# Fitting an antibody to the SecDF P1 head subdomain

The binder covers a surface where strands lie beside a helix on the SecDF P1 head subdomain domain-containing protein from Pelagibacterium. Glutamates give this surface a largely acidic character, and alanines provide small nonpolar patches between them.

Target sequence: MRKIVFSLVLGLWASMGFATASAAETLVLDIEEAAMAVDGQTGRPVLDIRLEAGSAKTFGDLTVRHLSEVLDVVLDGKILTSPRVQSPILEGSLRITGDFSEAEVEAMAERIASGATFEVRTGTP

The starting antibody Fv: VH: EVQLQESGPGLVKPGGSLSLSCAASGFTFSDYRMSWVRQTPERGLEWVAYIKPDGKPRYAPSTVKGRFTVSRDNAKNTLYLQMNSLTSEDTAVYYCAAGKWSSSHGFKYWGQGTLVTVSS VL: DIQMTQSPASLSASVGDRVTITCRASENITNYLAWYQQKPGKSPKLLVYNAYKLQEGVPSRFSGSGSGTDFSLTISSLQPEDFATYYCQHNFGGTITFGSGTKLEIK

This is the structural model for those sequences.
């Protein structure tokens, strides 16, 4: 018999959530520092972020819970990048990469320093 | 024209307290990380504290952190340092310095420094 | 704590010489390093930030290089006004440490 909702979980088939405990999360991160840097291997501009200690802890725990999942990195409501969590990030440091100019990365870092909302979101396919 | 001007020199006895201020002009003060850096011939340049635009402070090693409080008034473009329980090791020239919010930019603007002497 | 080992402590050179000053961090600090010049009785002046970026208004004879742990400041043709003390500074991991300085003197 088809379970009332088990097949719904399928659905790449969308899961109906019956069998899952993992829920979408939004975590606002408190940033200790944001800086433009140049990646030594690629030569490209990157945004380096160091989290405040409390956020480093909660973010680390989030990356453990969402291992192998996509994590949206969001600044001022705009998604900057959506990496897959390949390993837990426990040290509280993030390097945001993408097809950004140096000027764009500097502007991102300046927005963060000026109090912009920086958050991560889980649960996106 | 950018200017950072520390308060005048101070003389204080060991165990005493002293407040420093730094008046800033010529740039958007609220966009800058403000810092205190001190210097002696023996120890060279030594970071004391900085305070981010949002008012969150950071302090050098615990021997400084417990005795010093950094603060800022963005409306008055002024940086402050409250120093308590002073010892002779706190004798130094104290500089006010400003850098962009990002640590990678260094301190672009410096005051001329003010001498703090802790002596009996 | 990240220590900064700056060398040499002092250096004698002649006008026109090429001079290199080094700074080594005890840990990888990527490119979060700055160089300052200080003349007697004056406040420090920022020369280089981000390990390699020349601050506006600094003569092009100054250049910074390095990343990770090993960094250099080079003056390609020393001028009379370059005799000063030079400091490196990291700002990695939420703390700031200056090197002990290199005094550059006229030979």
């Amino acid at each position: 018999m088809r379970k009332i909702v088990f097949s719904l979980v399928l659905g790449l088939w969308a899961s109906m959530g019956f069998a899952t405990a993992s829920a979408a999360e939004t975590l606002v991160l408190d940033i200790e520092e944001a800086a433009m840097a140049v990646d030594g291997q690629t030569g490209r501009p990157v945004l380096d972020i160091r989290l405040e200690a409390g956020s480093a802890k909660t973010f680390g725990d989030l990356t453990v819970r969402h291992l192998s999942e996509v994590l949206d990195v969001v600044l001022d409501g705009k998604i900057l990048t959506s990496p897959r969590v390949q390993s837990p990030i426990l040290e509280g440091s993030l390097r945001i990469t993408g097809d950004f100019s140096e000027a764009e990365v500097e502007a991102m870092a300046e927005r963060i320093a000026s109090g912009a909302t920086f958050e991560v979101r889980t649960g996106t396919p | 024209e950018v200017q950072l001007q520390e308060s005048g020199p101070g003389l204080v006895k060991p165990g005493g307290s002293l407040s420093l201020s730094c008046a800033a002009s010529g740039f958007t003060f609220s966009d800058y990380r403000m810092s205190w850096v001190r210097q002696t011939p023996e120890r060279g340049l030594e970071w004391v504290a900085y305070i981010k635009p949002d008012g969150k402070p950071r302090y050098a090693p615990s021997t400084v952190k417990g005795r010093f409080t950094v603060s800022r008034d963005n409306a008055k473009n002024t940086l402050y340092l409250q120093m308590n329980s002073l010892t002779s090791e706190d004798t130094a020239v104290y500089y006010c310095a400003a850098g962009k919010w990002s640590s990678s930019h260094g301190f672009k603007y410096w005051g001329q420094g003010t001498l703090v002497t802790v002596s009996s | 704590d990240i220590q900064m080992t700056q060398s040499p402590a002092s250096l004698s050179a002649s006008v026109g010489d090429r001079v290199t000053i080094t700074c080594r961090a005890s840990e990888n600090i990527t490119n979060y390093l700055a160089w300052y010049q200080q003349k007697p009785g004056k406040s420090p002046k920022l020369l280089v930030y981000n390990a390699y970026k020349l601050q506006e208004g600094v003569p092009s004879r100054f250049s910074g290089s390095g990343s990770g742990t090993d960094f250099s400041l080079t003056i390609s043709s020393l001028q009379p006004e370059d005799f000063a003390t030079y400091y490196c500074q990291h700002n990695f991991g939420g703390t700031i440490t200056f090197g002990s300085g290199t005094k550059l003197e006229i030979k």

Numbering runs sequentially along each chain. On the target, the strands contribute E32 to V38, D48, R50 and R95, the helix contributes E102, E106, A109, E110, A113 and S114, and loops add I31 and E52. Antibody residues are labelled heavy-chain or light-chain.

All structures and outcomes here come from a model, and none has been checked by experiment. Each candidate is built on the best design so far and compared with it. At the outset, the model cannot place the antibody reliably on the target.

## 1. Heavy-chain S103->N

What does heavy-chain S103->N, in CDR-H3, do to the starting design?

The candidate is predicted to bind worse. Asparagine offers a longer polar side chain, but neither version has a dependable placement, so no contact explains the drop. The starting design stays.

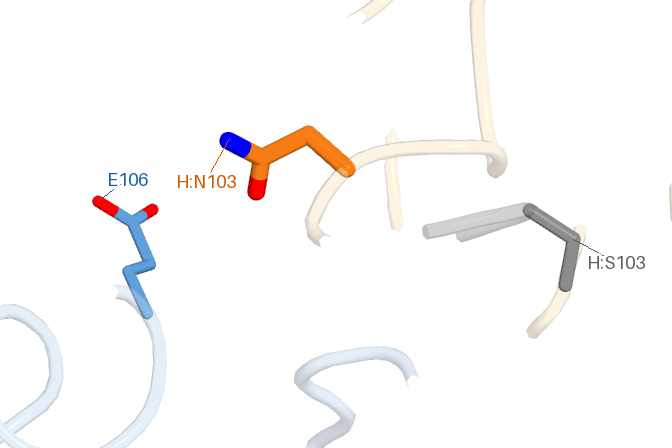
Heavy-chain S103->N near target E106, with the old binder laid onto the new pose, the old side chain gray, the new one orange and target residues blue. Only one of the repeated predictions is pictured each time, with dashes for its possible hydrogen bonds; a bond that most other predictions lack is treated as absent in the text.

## 2. Heavy-chain S103->A / light-chain G94->N

How does heavy-chain S103->A / light-chain G94->N fare?

Predicted binding is weaker. The pair removes a hydroxyl from CDR-H3 and adds an amide to CDR-L3. The binding position remains uncertain, and neither substitution can be blamed alone. Both are set aside.

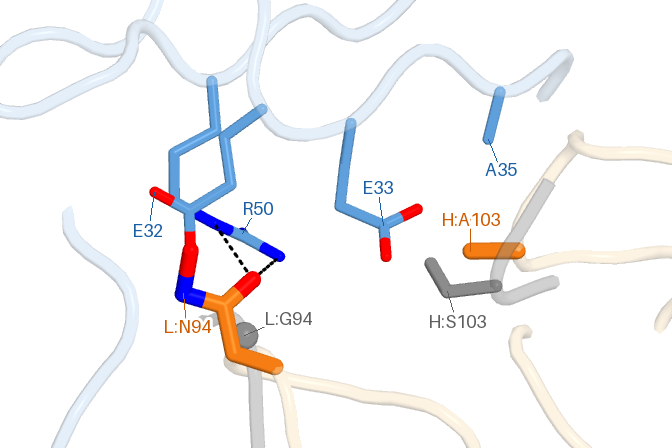
Heavy-chain S103->A / light-chain G94->N with target E32, E33, A35 and R50.

## 3. Light-chain N50->R

What follows from light-chain N50->R, a positive charge in CDR-L2?

By the model, this candidate is less likely to bind. Arginine can pair with glutamate, but no settled interface emerges to show such a pairing. Added charge at this position is apparently not enough, and the starting design stands.

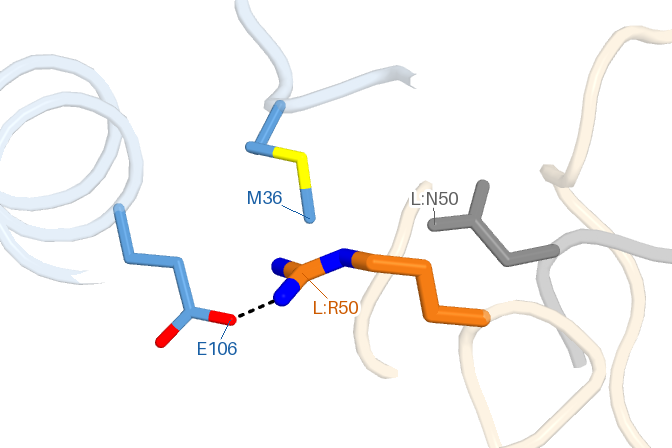
Light-chain N50->R with target M36 and E106.

## 4. Heavy-chain S103->P / light-chain T30->I

What is the effect of heavy-chain S103->P / light-chain T30->I?

The antibody is predicted to bind worse. Proline restricts the CDR-H3 backbone, and isoleucine makes CDR-L1 more hydrophobic. With the placement still unresolved, the cause is unknown. Neither substitution is kept.

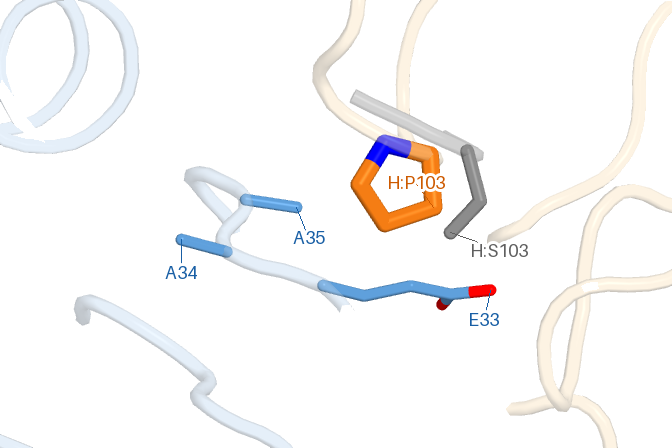
Heavy-chain S103->P with target E33, A34 and A35.

## 5. Heavy-chain W101->R / S102->V / light-chain G94->N

How does heavy-chain W101->R / S102->V / light-chain G94->N compare?

It is predicted to bind better and becomes the best design so far. A defined interface now appears. Heavy-chain R101 forms salt bridges with target E106 and E110 and rests against A109. The backbone of heavy-chain V102 hydrogen-bonds to target E33, while light-chain N94 only grazes target R50.

A flexible, positive arginine plausibly suits the acidic helix better than tryptophan does. The substitutions arrive together, however, so none earns the credit alone.

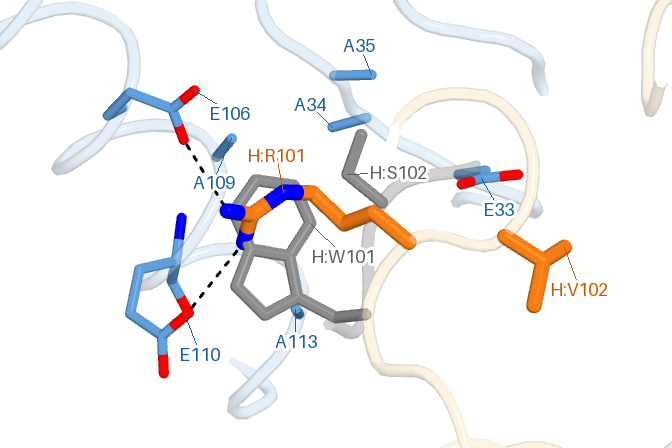
Heavy-chain W101->R / S102->V with target E33, A34, A35, E106, A109, E110 and A113.

## 6. Heavy-chain S103->L / light-chain Y32->F

What happens with heavy-chain S103->L / light-chain Y32->F?

Predicted binding is far weaker. Heavy-chain S103 lies against target E33, hydrogen-bonding through both backbone and side chain. Light-chain Y32, in CDR-L1, rests on target A35 and D48 and hydrogen-bonds to D48.

The candidate removes both hydroxyls and loses its reliable placement. Nonpolar groups beside these carboxylates may be costly, though either substitution could be responsible. Candidate 5 remains the base.

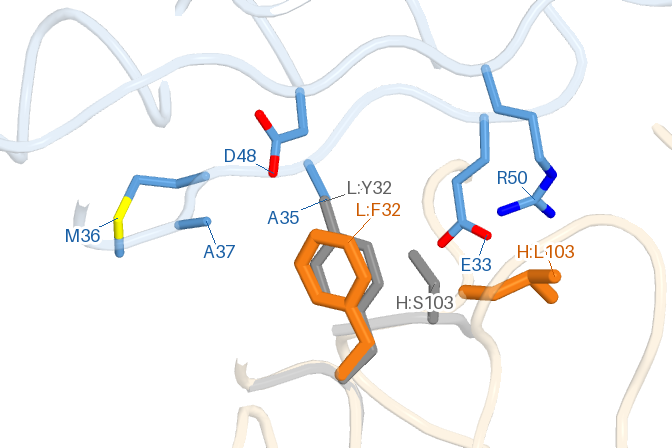
Heavy-chain S103->L / light-chain Y32->F laid onto the earlier pose, with target E33, A35, M36, A37, D48 and R50.

## 7. Heavy-chain K100->R / light-chain K53->G

What comes of heavy-chain K100->R / light-chain K53->G?

The model finds this candidate much less likely to bind. Beforehand, heavy-chain K100 forms a salt bridge with target E110, and light-chain K53 pairs with target E102 and E106. Afterward, no dependable interface remains.

Arginine preserves a positive charge while glycine removes one, which makes the loss of light-chain K53 the likelier cause, although it is not tested alone. Both lysines stay.

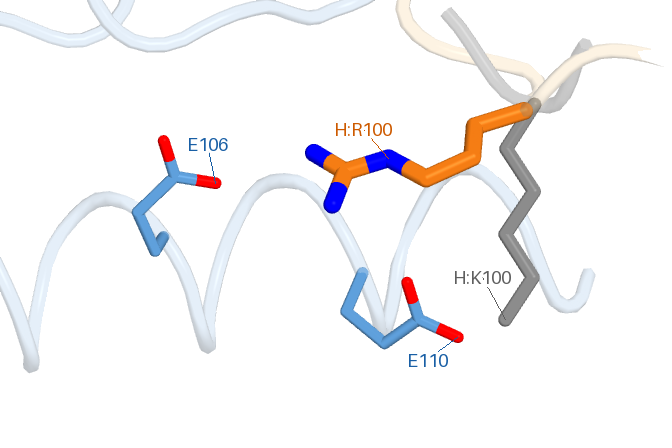
Heavy-chain K100->R laid onto the earlier pose, with target E106 and E110.

## 8. Heavy-chain S103->N / light-chain G93->F

How does the design respond to heavy-chain S103->N / light-chain G93->F?

Predicted binding is far stronger, and both substitutions are carried forward. Heavy-chain N103 gives up serine's hydrogen bonds to target E33 and only brushes it. In CDR-L3, light-chain F93 lies against target R50, where glycine made a backbone hydrogen bond. An aromatic ring is a reasonable partner for arginine.

The antibody also shifts. Heavy-chain Y50 moves its hydrogen bond from target E32 to E33. Heavy-chain K52 takes over a hydrogen bond to the target E32 backbone from heavy-chain R33, which also stops leaning on E33. Heavy-chain R101 reaches target A113. The gain may reflect this overall reseating more than either new side chain.

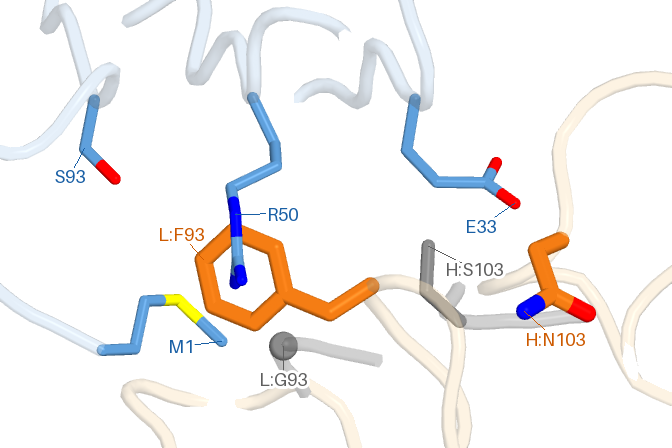
Heavy-chain S103->N / light-chain G93->F, with the old binder laid onto the new pose and target M1, E33, R50 and S93 drawn.

## 9. Heavy-chain V102->I / S104->A / light-chain Y32->L

Where does heavy-chain V102->I / S104->A / light-chain Y32->L leave the design?

It is predicted to bind far worse. Before the change, heavy-chain V102 fits against target A35 and A109, and heavy-chain S104 skims A35. Light-chain Y32 covers target A35, A37 and D48 and hydrogen-bonds to D48.

The model can no longer seat the antibody reliably. Isoleucine may crowd the alanines, and leucine has neither tyrosine's flat ring nor its hydrogen-bond donor, but these effects cannot be separated. Candidate 8 stays.

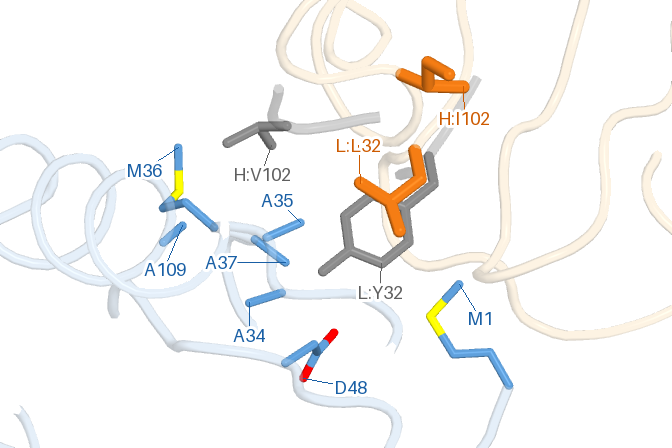
Heavy-chain V102->I / light-chain Y32->L laid onto the earlier pose, with target M1, A34, A35, M36, A37, D48 and A109.

## 10. Heavy-chain N103->A

What does heavy-chain N103->A do by itself?

The candidate is more likely to bind, by the model, and becomes the best design so far. Both residues make only marginal contact with target E33, and light-chain F93 loses its contact with target R50, so the contacts do not explain the gain.

A small residue may simply fit this loop more easily. Alanine here was also part of the weaker candidate 2, so its value may depend on the surrounding sequence.

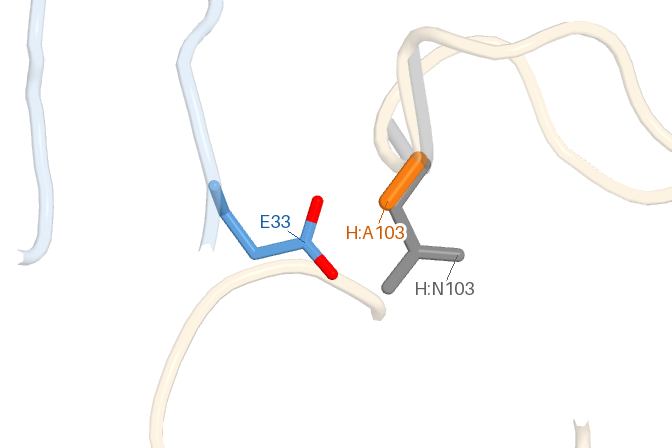
Heavy-chain N103->A with target E33.

## 11. Light-chain Y32->W

How does light-chain Y32->W affect the design?

Predicted binding is about the same, and tyrosine stays. Tryptophan covers the same target residues, A35, A37 and D48, but hydrogen-bonds to the M36 backbone instead of D48.

Elsewhere, heavy-chain K52 gains a salt bridge with target E33, while light-chain N31 and N50 gain hydrogen bonds to the target V38 backbone and E106, respectively. Light-chain F92 loses contact with target D48. An aromatic ring with a donor seems sufficient here, which is consistent with the weaker predictions for the candidates containing phenylalanine or leucine.

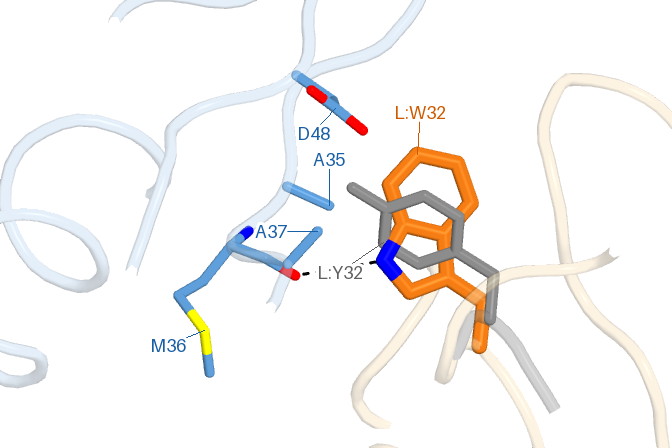
Light-chain Y32->W with target A35, M36, A37 and D48.

## 12. Heavy-chain Y50->T

What results from heavy-chain Y50->T, in CDR-H2?

The model sees essentially no change in binding. Tyrosine hydrogen-bonds to target E33, whereas the shorter threonine makes no lasting contact with the target. That hydrogen bond appears dispensable, perhaps because water can satisfy the glutamate. Candidate 10 remains the base.

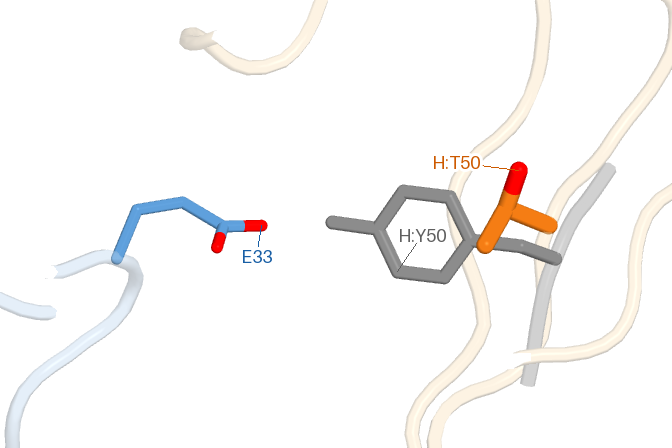
Heavy-chain Y50->T with target E33.

## 13. Heavy-chain H105->Y

How does heavy-chain H105->Y, in CDR-H3, fare?

It is predicted to bind better, and the substitution is kept. Histidine hydrogen-bonds to target E106. Tyrosine instead hydrogen-bonds to target E110 and lies against it, while heavy-chain K52 gains a salt bridge with target E32. The longer aromatic side chain probably helps by combining a polar contact with close packing on the helix.

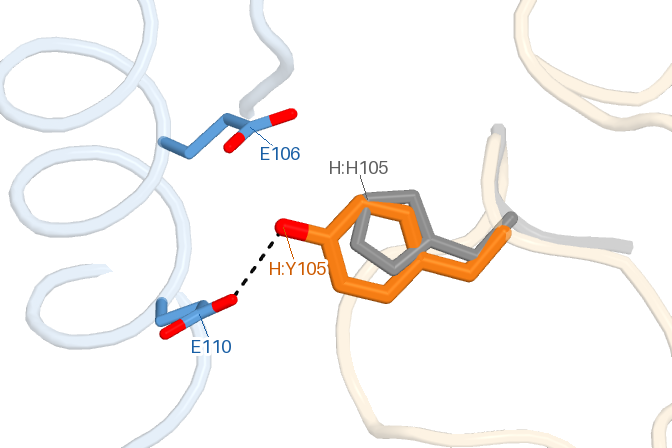
Heavy-chain H105->Y with target E106 and E110.

## 14. Heavy-chain S104->R

What is the effect of heavy-chain S104->R, in CDR-H3?

Predicted binding is much weaker, and serine stays. Where serine hardly meets target A35, arginine presses against A35 and M36 and forms a salt bridge with E106. Heavy-chain R101 also gains packing and a salt bridge with target E110, plus a hydrogen bond to S114.

However, heavy-chain Y105 loses its hold on target E110, and heavy-chain K52 loses its salt bridge with target E32. The bulky arginine may rearrange the loop at a cost that its new contacts cannot repay.

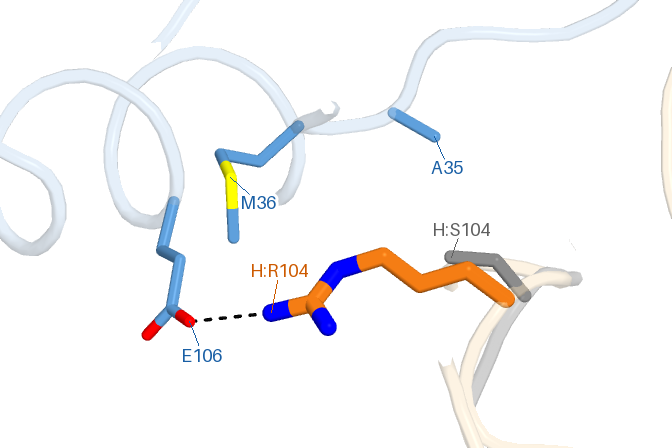
Heavy-chain S104->R with target A35, M36 and E106.

## What the target favors

Candidate 13 is the best design overall. It has a confidently modelled interface and is predicted to bind far better than the start. It carries heavy-chain W101->R / S102->V / S103->A / H105->Y and light-chain G93->F / G94->N.

Its sequence: VH: EVQLQESGPGLVKPGGSLSLSCAASGFTFSDYRMSWVRQTPERGLEWVAYIKPDGKPRYAPSTVKGRFTVSRDNAKNTLYLQMNSLTSEDTAVYYCAAGKRVASYGFKYWGQGTLVTVSS VL: DIQMTQSPASLSASVGDRVTITCRASENITNYLAWYQQKPGKSPKLLVYNAYKLQEGVPSRFSGSGSGTDFSLTISSLQPEDFATYYCQHNFFNTITFGSGTKLEIK

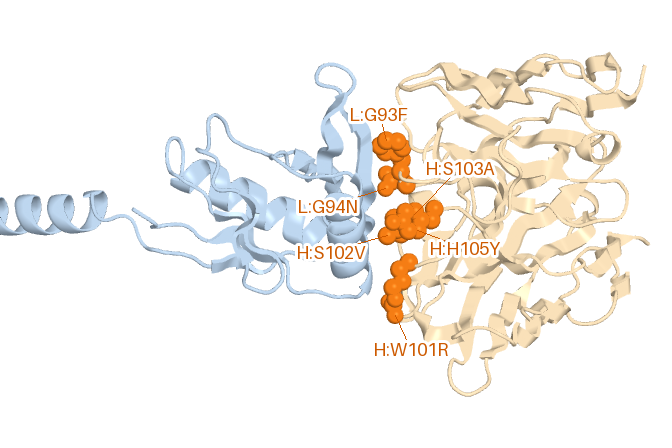
The final complex, with the target pale blue, the binder pale orange and side chains that differ from the start as orange spheres.

The predictions favor positive side chains facing the target's glutamates. Heavy-chain R33 pairs with target E33, heavy-chain K52 and R58 with E32, and heavy-chain K56 with E52. Light-chain K53 pairs with target E102 and E106.

They also favor aromatic residues that both pack and hydrogen-bond: heavy-chain Y105 at target E110, light-chain Y52 at target V38 and E102, and tyrosine or tryptophan at light-chain 32 over target A35, A37 and D48. Light-chain F92 spans target E33 to A35, D48 and R50, and its backbone joins light-chain N94 in hydrogen-bonding to R50. Compact heavy-chain V102 fits against target A35, A109 and E110, while heavy-chain R101 ends up resting on A113 and S114. Many of these positions are never varied alone, so their importance is inferred from the modelled structure.

The predictions favor small residues at heavy-chain 103 and 104 and tolerate losing the heavy-chain Y50 hydrogen bond. They caution against removing light-chain K53 or the donor at light-chain 32, though both warnings come from combined substitutions. They also argue against adding arginine merely because the surface is acidic, since it weakens predicted binding at both light-chain 50 and heavy-chain 104.